# Designing a nanobody against a tetratricopeptide repeat protein

The target is a tetratricopeptide repeat-containing protein from Alphaproteobacteria.

Target sequence: MRKAADILYLLSTYAIKGQFVEKALIYSQSGHHLFPQDTRLLETYVFSLLLNGNYEKAEEVLKSTDIRSQNLDFLRLRLSMILKKTTEEKTQLARMYLST

Starting nanobody, numbered sequentially like the target: QVQLVESGGGLVQAGGSLRLSCAASGSILLIIEMGWYRQAPGKQRELVAAIDFLGEIDYADSVKGRFTLSRDNAKNTVYLQMNSLKPEDTAVYYCNVKSRGDYWGQGTQVTVSS

This is the structural model for those sequences.
């Protein structure tokens, strides 16, 4: 079980660093589902959601966890900045992230 | 566009210290990795230190224990504290940001005299 969490974490981080954003989400979502208390997988999942423009799901996930970390705190801050923007700005930002 | 502002280079005697700063600005929403590479004359550009989106830091073996990378996430800024500098650290130091693309600074010269 621990070995599977490590593998999913590794695949997720490799996909993120290689900018394979859809695969990053698939691996990290599966990782968080199977290992919901693994902080690394939660952090990677939230980051992957943001990379894919899934801001509402990221907010839902962040609100539903009692896990605290500096990485999650930074992600909460970044998400709040994204959600404050106008609909047009949010659309422009999402297009910027998705157009690659 | 993404703009990288590097500062802090210069001339220093062996054993001295320098602190490099790189601030990323513009259309940056998420940073995957940010840090420093260096290139000495006649050599290939090499990693010095980089911090990823999880806060994990990777150092070149040649600088471990002497250089410290730190980050201010709110300012999209990294700092490289370079202590116990050696002449072999002489190079142009480049800031690098990975964020839906790969962005490079103009470089700052670090010269360590014996």
């Amino acid at each position: 079980m621990r070995k599977a969490a490590d593998i999913l974490y590794l695949l997720s981080t490799y996909a993120i660093k290689g900018q394979f954003v859809e695969k990053a989400l698939i691996y990290s979502q599966s990782g968080h589902h199977l290992f919901p208390q693994d902080t690394r997988l939660l952090e990677t999942y939230v980051f992957s959601l943001l990379l894919n423009g899934n801001y509402e799901k990221a907010e839902e996930v962040l609100k539903s966890t009692d896990i605290r970390s500096q990485n999650l705190d930074f992600l909460r801050l970044r998400l709040s900045m994204i959600l404050k923007k106008t609909t047009e700005e949010k659309t422009q930002l999402a297009r910027m992230y998705l157009s690659t | 566009q993404v703009q990288l502002v590097e500062s802090g280079g210069g001339l220093v005697q062996a054993g001295g210290s320098l602190r490099l700063s790189c601030a990323a600005s513009g259309s940056i929403l998420l940073i995957i990795e940010m840090g420093w590479y260096r290139q000495a004359p006649g050599k290939q550009r090499e990693l010095v230190a980089a911090i990823d989106f999880l806060g994990e830091i990777d150092y070149a073996d040649s600088v471990k224990g002497r250089f410290t990378l730190s980050r201010d996430n709110a300012k999209n800024t990294v700092y490289l504290q370079m202590n116990s500098l050696k002449p072999e650290d002489t190079a142009v130091y480049y800031c690098n940001v990975k964020s839906r693309g790969d962005y490079w600074g103009q470089g700052t010269q670090v010269t360590v005299s014996s």

All structures and binding effects described here are computed, and however plausible, none has been measured.

## 1. G26Q

The replacement G26Q, in the nanobody's CDR1, makes predicted binding stronger. Gly26 has no steady contact, whereas glutamine just reaches the target's helical Arg78 and Met81. Nearby, binder Leu29 trades its backbone hydrogen bond to Arg78 for packing against both residues, and binder Leu30 exchanges target Phe47 for Ile82. The benefit may come from this resettling of the loop. The variant becomes the reference, the design to build on and compare with.

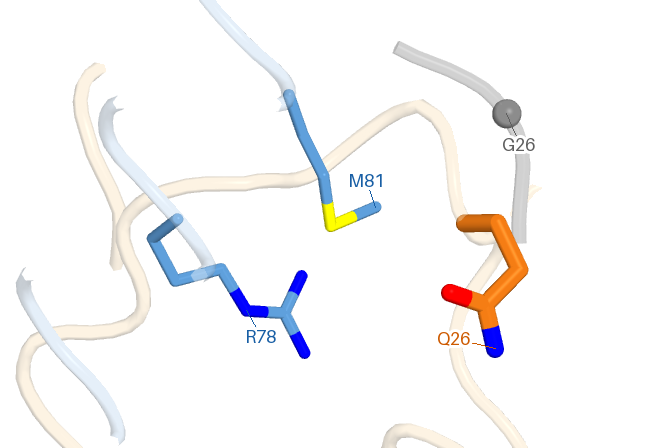
G26Q beside target Arg78 and Met81, with the old binder laid onto the new pose, the old side chain gray, the new one orange and target residues blue. Only one of the repeated predictions is pictured each time, with dashes for its possible hydrogen bonds; the description keeps to bonds found in a majority of the models.

## 2. L30E and D52Q

With L30E in CDR1 and D52Q in CDR2, predicted binding is much weaker. Glu30 keeps leucine's contacts with target Leu50 and Leu51, loses Ile82 and hydrogen-bonds to Tyr55. Gln52 only grazes target Lys17, with which aspartate forms a salt bridge. A charge among hydrophobic side chains and a lost ion pair could each be costly. The reference stays.

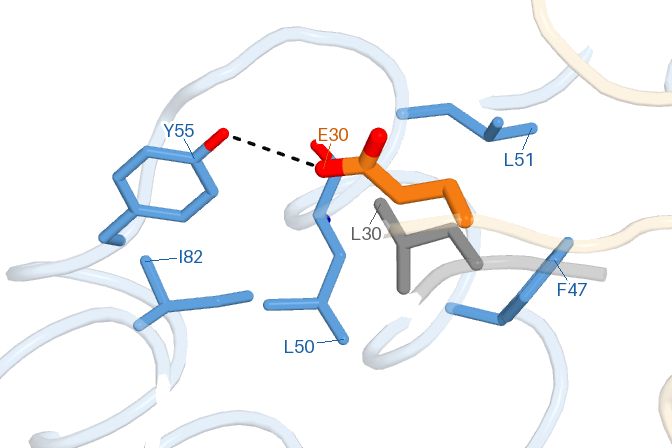
L30E among target Phe47, Leu50, Leu51, Tyr55 and Ile82.

## 3. F53N and L54K

The CDR2 pair F53N and L54K is computed to be very unfavorable and is dropped. In the reference, Phe53 rests on target Ile16 and Phe47, and Leu54 on target Tyr9 and Glu43. The variant has no reliable modelled pose, so its contacts are unknown. Making both side chains polar plausibly removes needed hydrophobic packing.

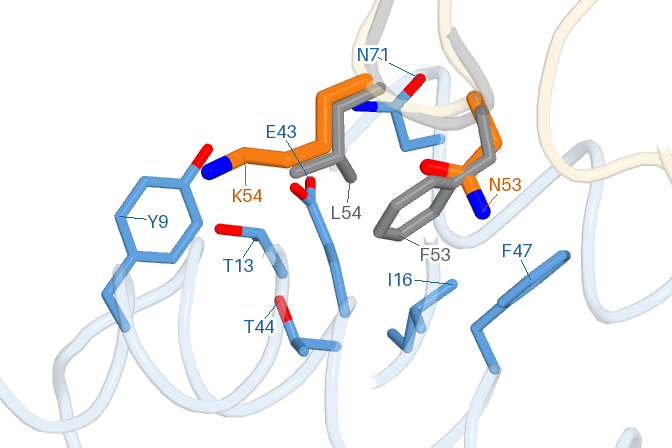
F53N and L54K laid onto the reference pose, near target Tyr9, Ile16, Glu43 and Phe47.

## 4. L29I and D52K

Combining L29I in CDR1 with D52K in CDR2 is predicted to be harmful. Ile29 retains leucine's contacts with target Arg78, Met81 and Ile82 and adds Lys85. Lys52 loses the salt bridge to target Lys17 and finds no lasting partner. Putting a positive charge near that lysine is the likelier cause, though it is not tested alone. Neither replacement is kept.

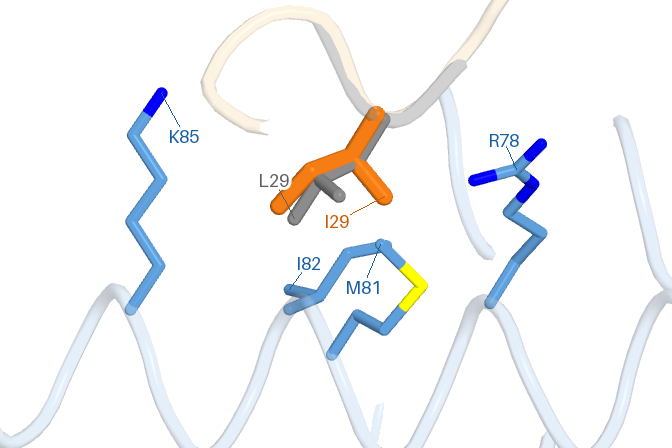
L29I beside target Arg78, Met81, Ile82 and Lys85.

## 5. L30Y and F53M

Predicted binding is far weaker with L30Y in CDR1 and F53M in CDR2, and the reference stands. Leu30 ordinarily lies against target Leu50, Leu51 and Ile82, and Phe53 against target Ile16 and Phe47, but this variant cannot be placed with confidence. Tyrosine may be too bulky, or flexible methionine a poor substitute for a flat ring.

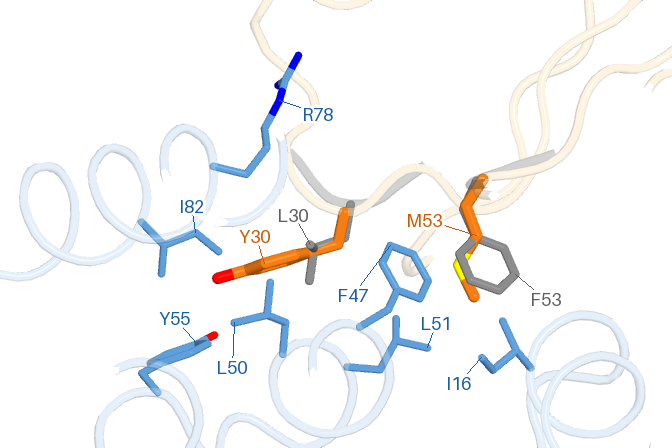
L30Y and F53M laid onto the reference pose, near target Ile16, Phe47, Leu50, Leu51 and Ile82.

## 6. I32L and E33Y

The CDR1 replacements I32L and E33Y are predicted to be very harmful and are set aside. Ile32 nestles among target Ile16, Lys17, Gln19, Phe47 and Leu51, while Glu33 only brushes Lys17. No dependable pose emerges for the variant. Leucine's different branching may spoil a close fit, and tyrosine adds bulk while removing a negative charge near the lysine.

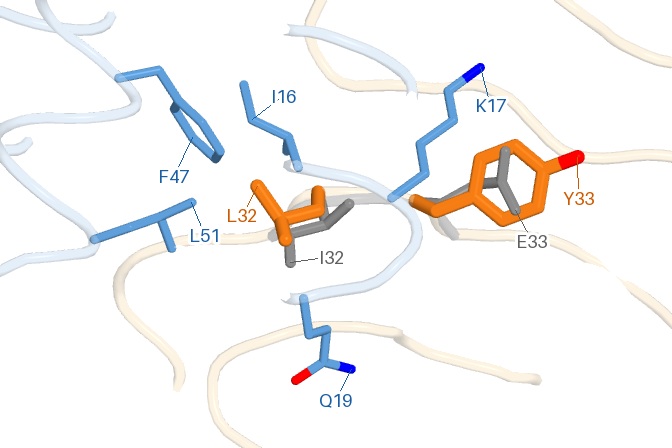
I32L and E33Y laid onto the reference pose, near target Ile16, Lys17, Gln19, Phe47 and Leu51.

## 7. L29E and L30V

Together, L29E and L30V in CDR1 are computed to be favorable, giving a new reference. Leu29 lies against target Arg78, Met81 and Ile82. Glu29 keeps Ile82, packs against and hydrogen-bonds to Tyr55, and restores the backbone bond to Arg78. The smaller Val30 keeps target Leu50 and Leu51 and swaps Ile82 for Phe47. Binder Gln26 also gains a hydrogen bond to Arg78. The loop appears better seated, but neither replacement can be credited alone.

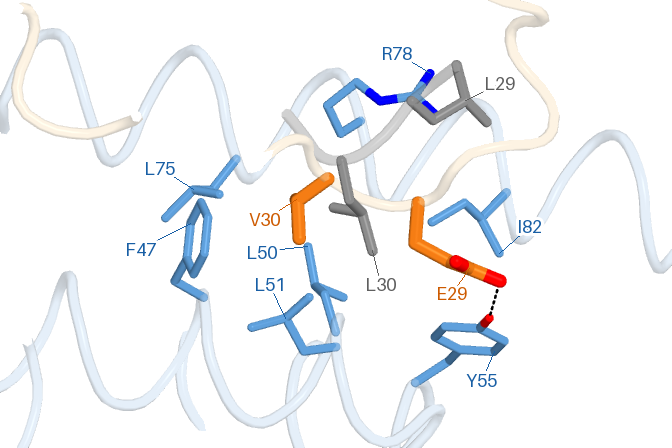
L29E and L30V with target Phe47, Leu50, Leu51, Tyr55, Arg78 and Ile82.

## 8. S99I

On its own, S99I in CDR3 makes predicted binding much weaker. The backbone of Ser99 hydrogen-bonds to Gln19, in a target loop, which Ile99 hardly reaches. Binder Gln26 and Glu29 also lose hydrogen bonds to target Arg78 and Tyr55, respectively. A bulky, branched side chain may shift the whole pose. Serine stays.

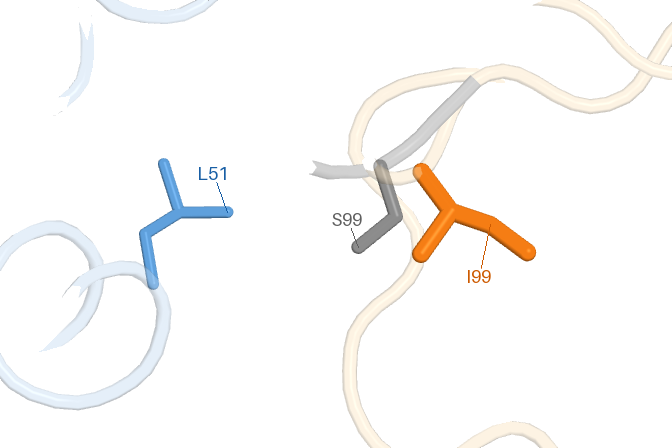
S99I near target Leu51.

## 9. I32L and S99G

Pairing I32L in CDR1 with S99G in CDR3 is computed to be strongly unfavorable, so both are discarded. Leu32 keeps target Gln19 and Phe47 but lacks isoleucine's contacts with Ile16 and Leu51. Gly99 preserves the backbone bond to Gln19. Poorer packing or a looser CDR3 could be responsible, and new hydrogen bonds from binder Arg100 evidently do not compensate.

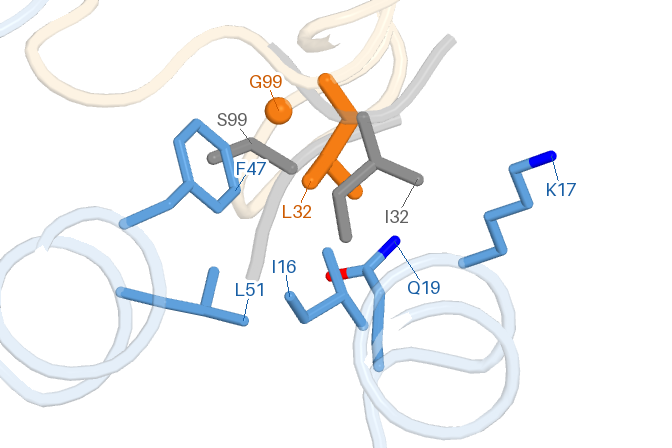
I32L and S99G near target Ile16, Lys17, Gln19, Phe47 and Leu51.

## 10. S99D and D102E

Predicted binding is weaker with S99D and D102E, both in CDR3. Asp99 maintains the backbone bond to target Gln19, but Glu102 loses the hydrogen bond that the shorter aspartate makes to that residue. Binder Ile32 loses touch with Gln19 too. The extra length at 102 or the new charge at 99 may disturb this polar cluster. The reference is unchanged.

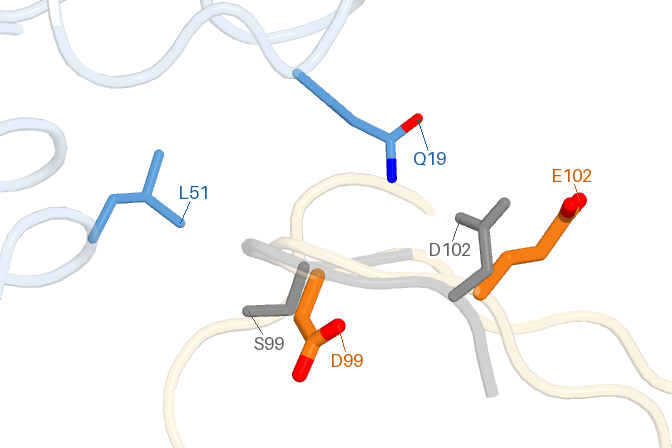
S99D and D102E near target Gln19 and Leu51.

## 11. K98Q

The CDR3 replacement K98Q is predicted to be harmful and is not retained. Lys98 makes only a glancing contact with target Gln19, and Gln98 an equally light one with target Lys17. Other contacts are both gained and lost, and they offer no clear explanation.

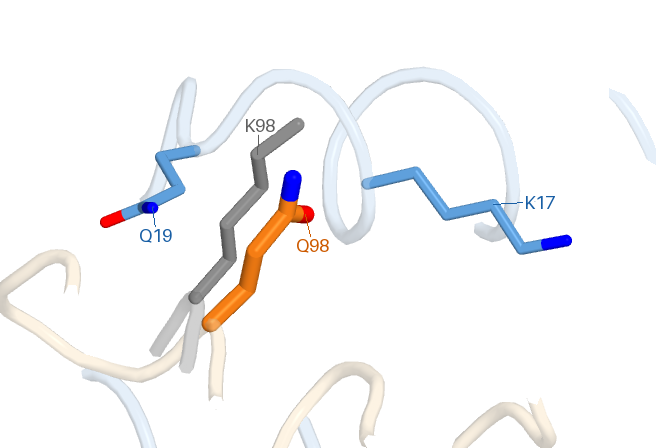
K98Q near target Lys17 and Gln19.

## 12. Q26R and F53R

Introducing Q26R in CDR1 and F53R in CDR2 leaves predicted binding far weaker, with no trustworthy pose. In the reference, which stays, Gln26 hydrogen-bonds to target Arg78 and lies against Met81, while Phe53 covers target Thr13, Ile16, Lys17 and Phe47. Each arginine would bring positive charge to an already basic spot, and Arg53 also gives up an aromatic ring.

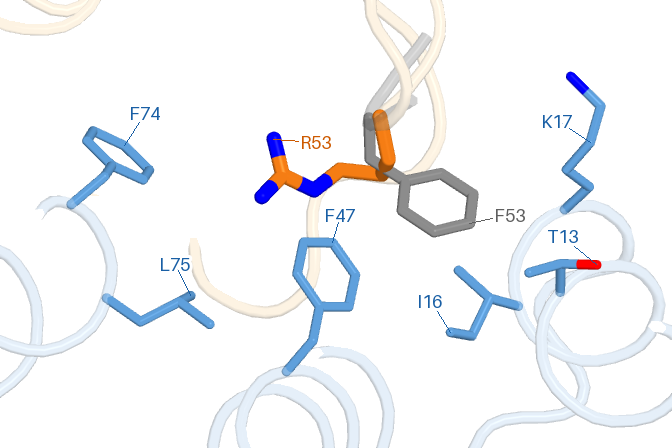
F53R laid onto the reference pose, near target Thr13, Ile16, Lys17 and Phe47.

## 13. S99A

S99A in CDR3 is computed to be unfavorable, so serine is again retained. Ala99 keeps the backbone bond to target Gln19, yet binder Asp102 loses its own hydrogen bond there. Since only a hydroxyl is removed, that group may help organize CDR3. A need for a small, neutral, polar side chain would fit all four replacements at this position.

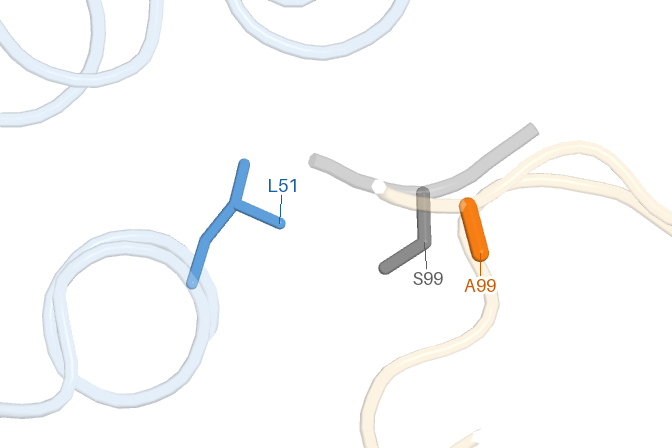
S99A near target Leu51.

## 14. E29A and F53Y

With E29A in CDR1 and F53Y in CDR2, predicted binding is stronger, and the variant becomes the reference. Ala29 loses the hydrogen bond to target Tyr55 but keeps the packing against Tyr55 and Ile82 and the backbone bond to Arg78, so glutamate appears dispensable. Tyr53 stays on target Ile16 and Phe47, though it leaves Thr13 and Lys17. Binder Glu56 gains a salt bridge to Lys17, and binder Arg100 a hydrogen bond to target Asn52. These indirect gains may explain the pair's advantage.

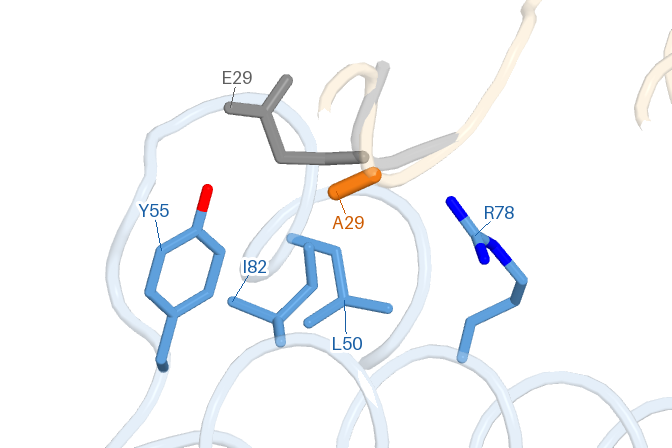
E29A among target Leu50, Tyr55, Arg78 and Ile82.

## 15. D52Y and E56Y

The CDR2 replacements D52Y and E56Y are predicted to be very harmful and are dropped. Both acidic residues form salt bridges with target Lys17. Tyr52 merely leans on the lysine, and Tyr56 has no steady contact. Binder Gln26 and Ile28 also lose their hydrogen bonds to target Arg78. Aromatic packing seems unable to stand in for charge pairing here.

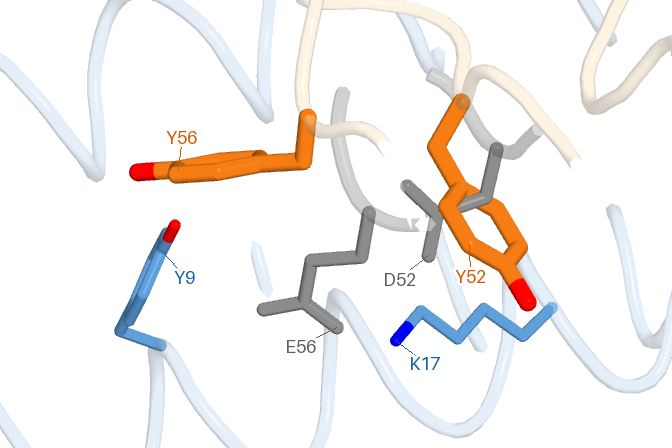
D52Y and E56Y near target Tyr9 and Lys17.

## 16. V30L and R100L

V30L in CDR1 with R100L in CDR3 is computed to be highly unfavorable, and the reference holds. Val30 fits against target Phe47, Leu50 and Leu51, while Arg100 lies on target Val21 and hydrogen-bonds to Asn52. The variant's pose is too uncertain to interpret. Earlier references accommodate Leu30, so suspicion falls on Leu100, which cannot make arginine's side-chain hydrogen bonds.

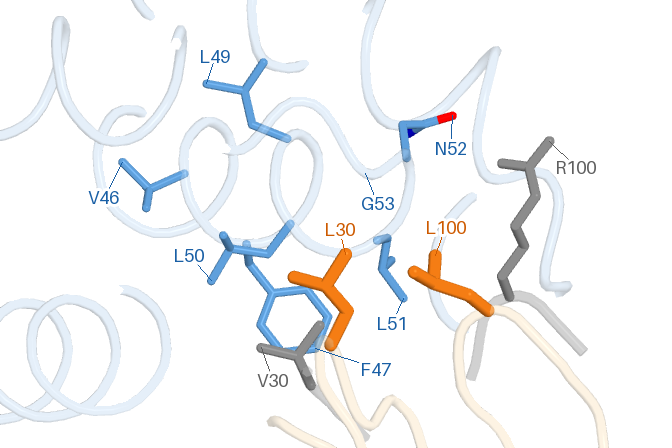
V30L and R100L laid onto the reference pose, near target Phe47, Leu50, Leu51 and Asn52.

## What the target wants from a binder

The best design is variant 14, which differs from the start by G26Q, L29A, L30V and F53Y. Its predicted binding is much stronger than the starting nanobody's, and its interface is modelled with confidence.

Its sequence is: QVQLVESGGGLVQAGGSLRLSCAASQSIAVIIEMGWYRQAPGKQRELVAAIDYLGEIDYADSVKGRFTLSRDNAKNTVYLQMNSLKPEDTAVYYCNVKSRGDYWGQGTQVTVSS

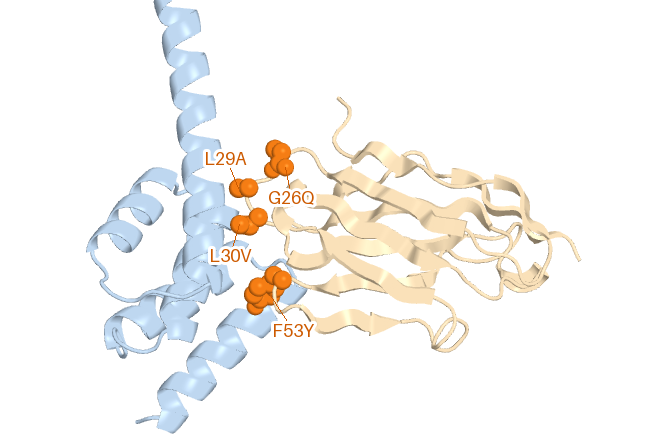
The whole final complex, with the target pale blue, the binder pale orange and side chains that differ from the start as orange spheres.

The predictions favor a closely fitted hydrophobic center: valine at binder position 30, isoleucine at 32 and an aromatic ring at 53, together covering target Ile16, Phe47, Leu50 and Leu51. Beside it, Gln26 and the backbone of binder residues 28 and 29 hold target Arg78, and alanine suffices at 29.

They also favor acidic side chains at binder positions 52 and 56, facing target Lys17. In CDR3, Lys98, Ser99 and Asp102 gather around target Gln19, while Arg100 reaches target Val21 and Asn52.

The clearest changes to avoid, supported by single replacements, are isoleucine or alanine at 99 and glutamine at 98. Evidence from paired replacements also argues against charge or a large ring at 30, leucine at 32 or 100, a nonaromatic residue at 53, and loss of the negative charges near target Lys17.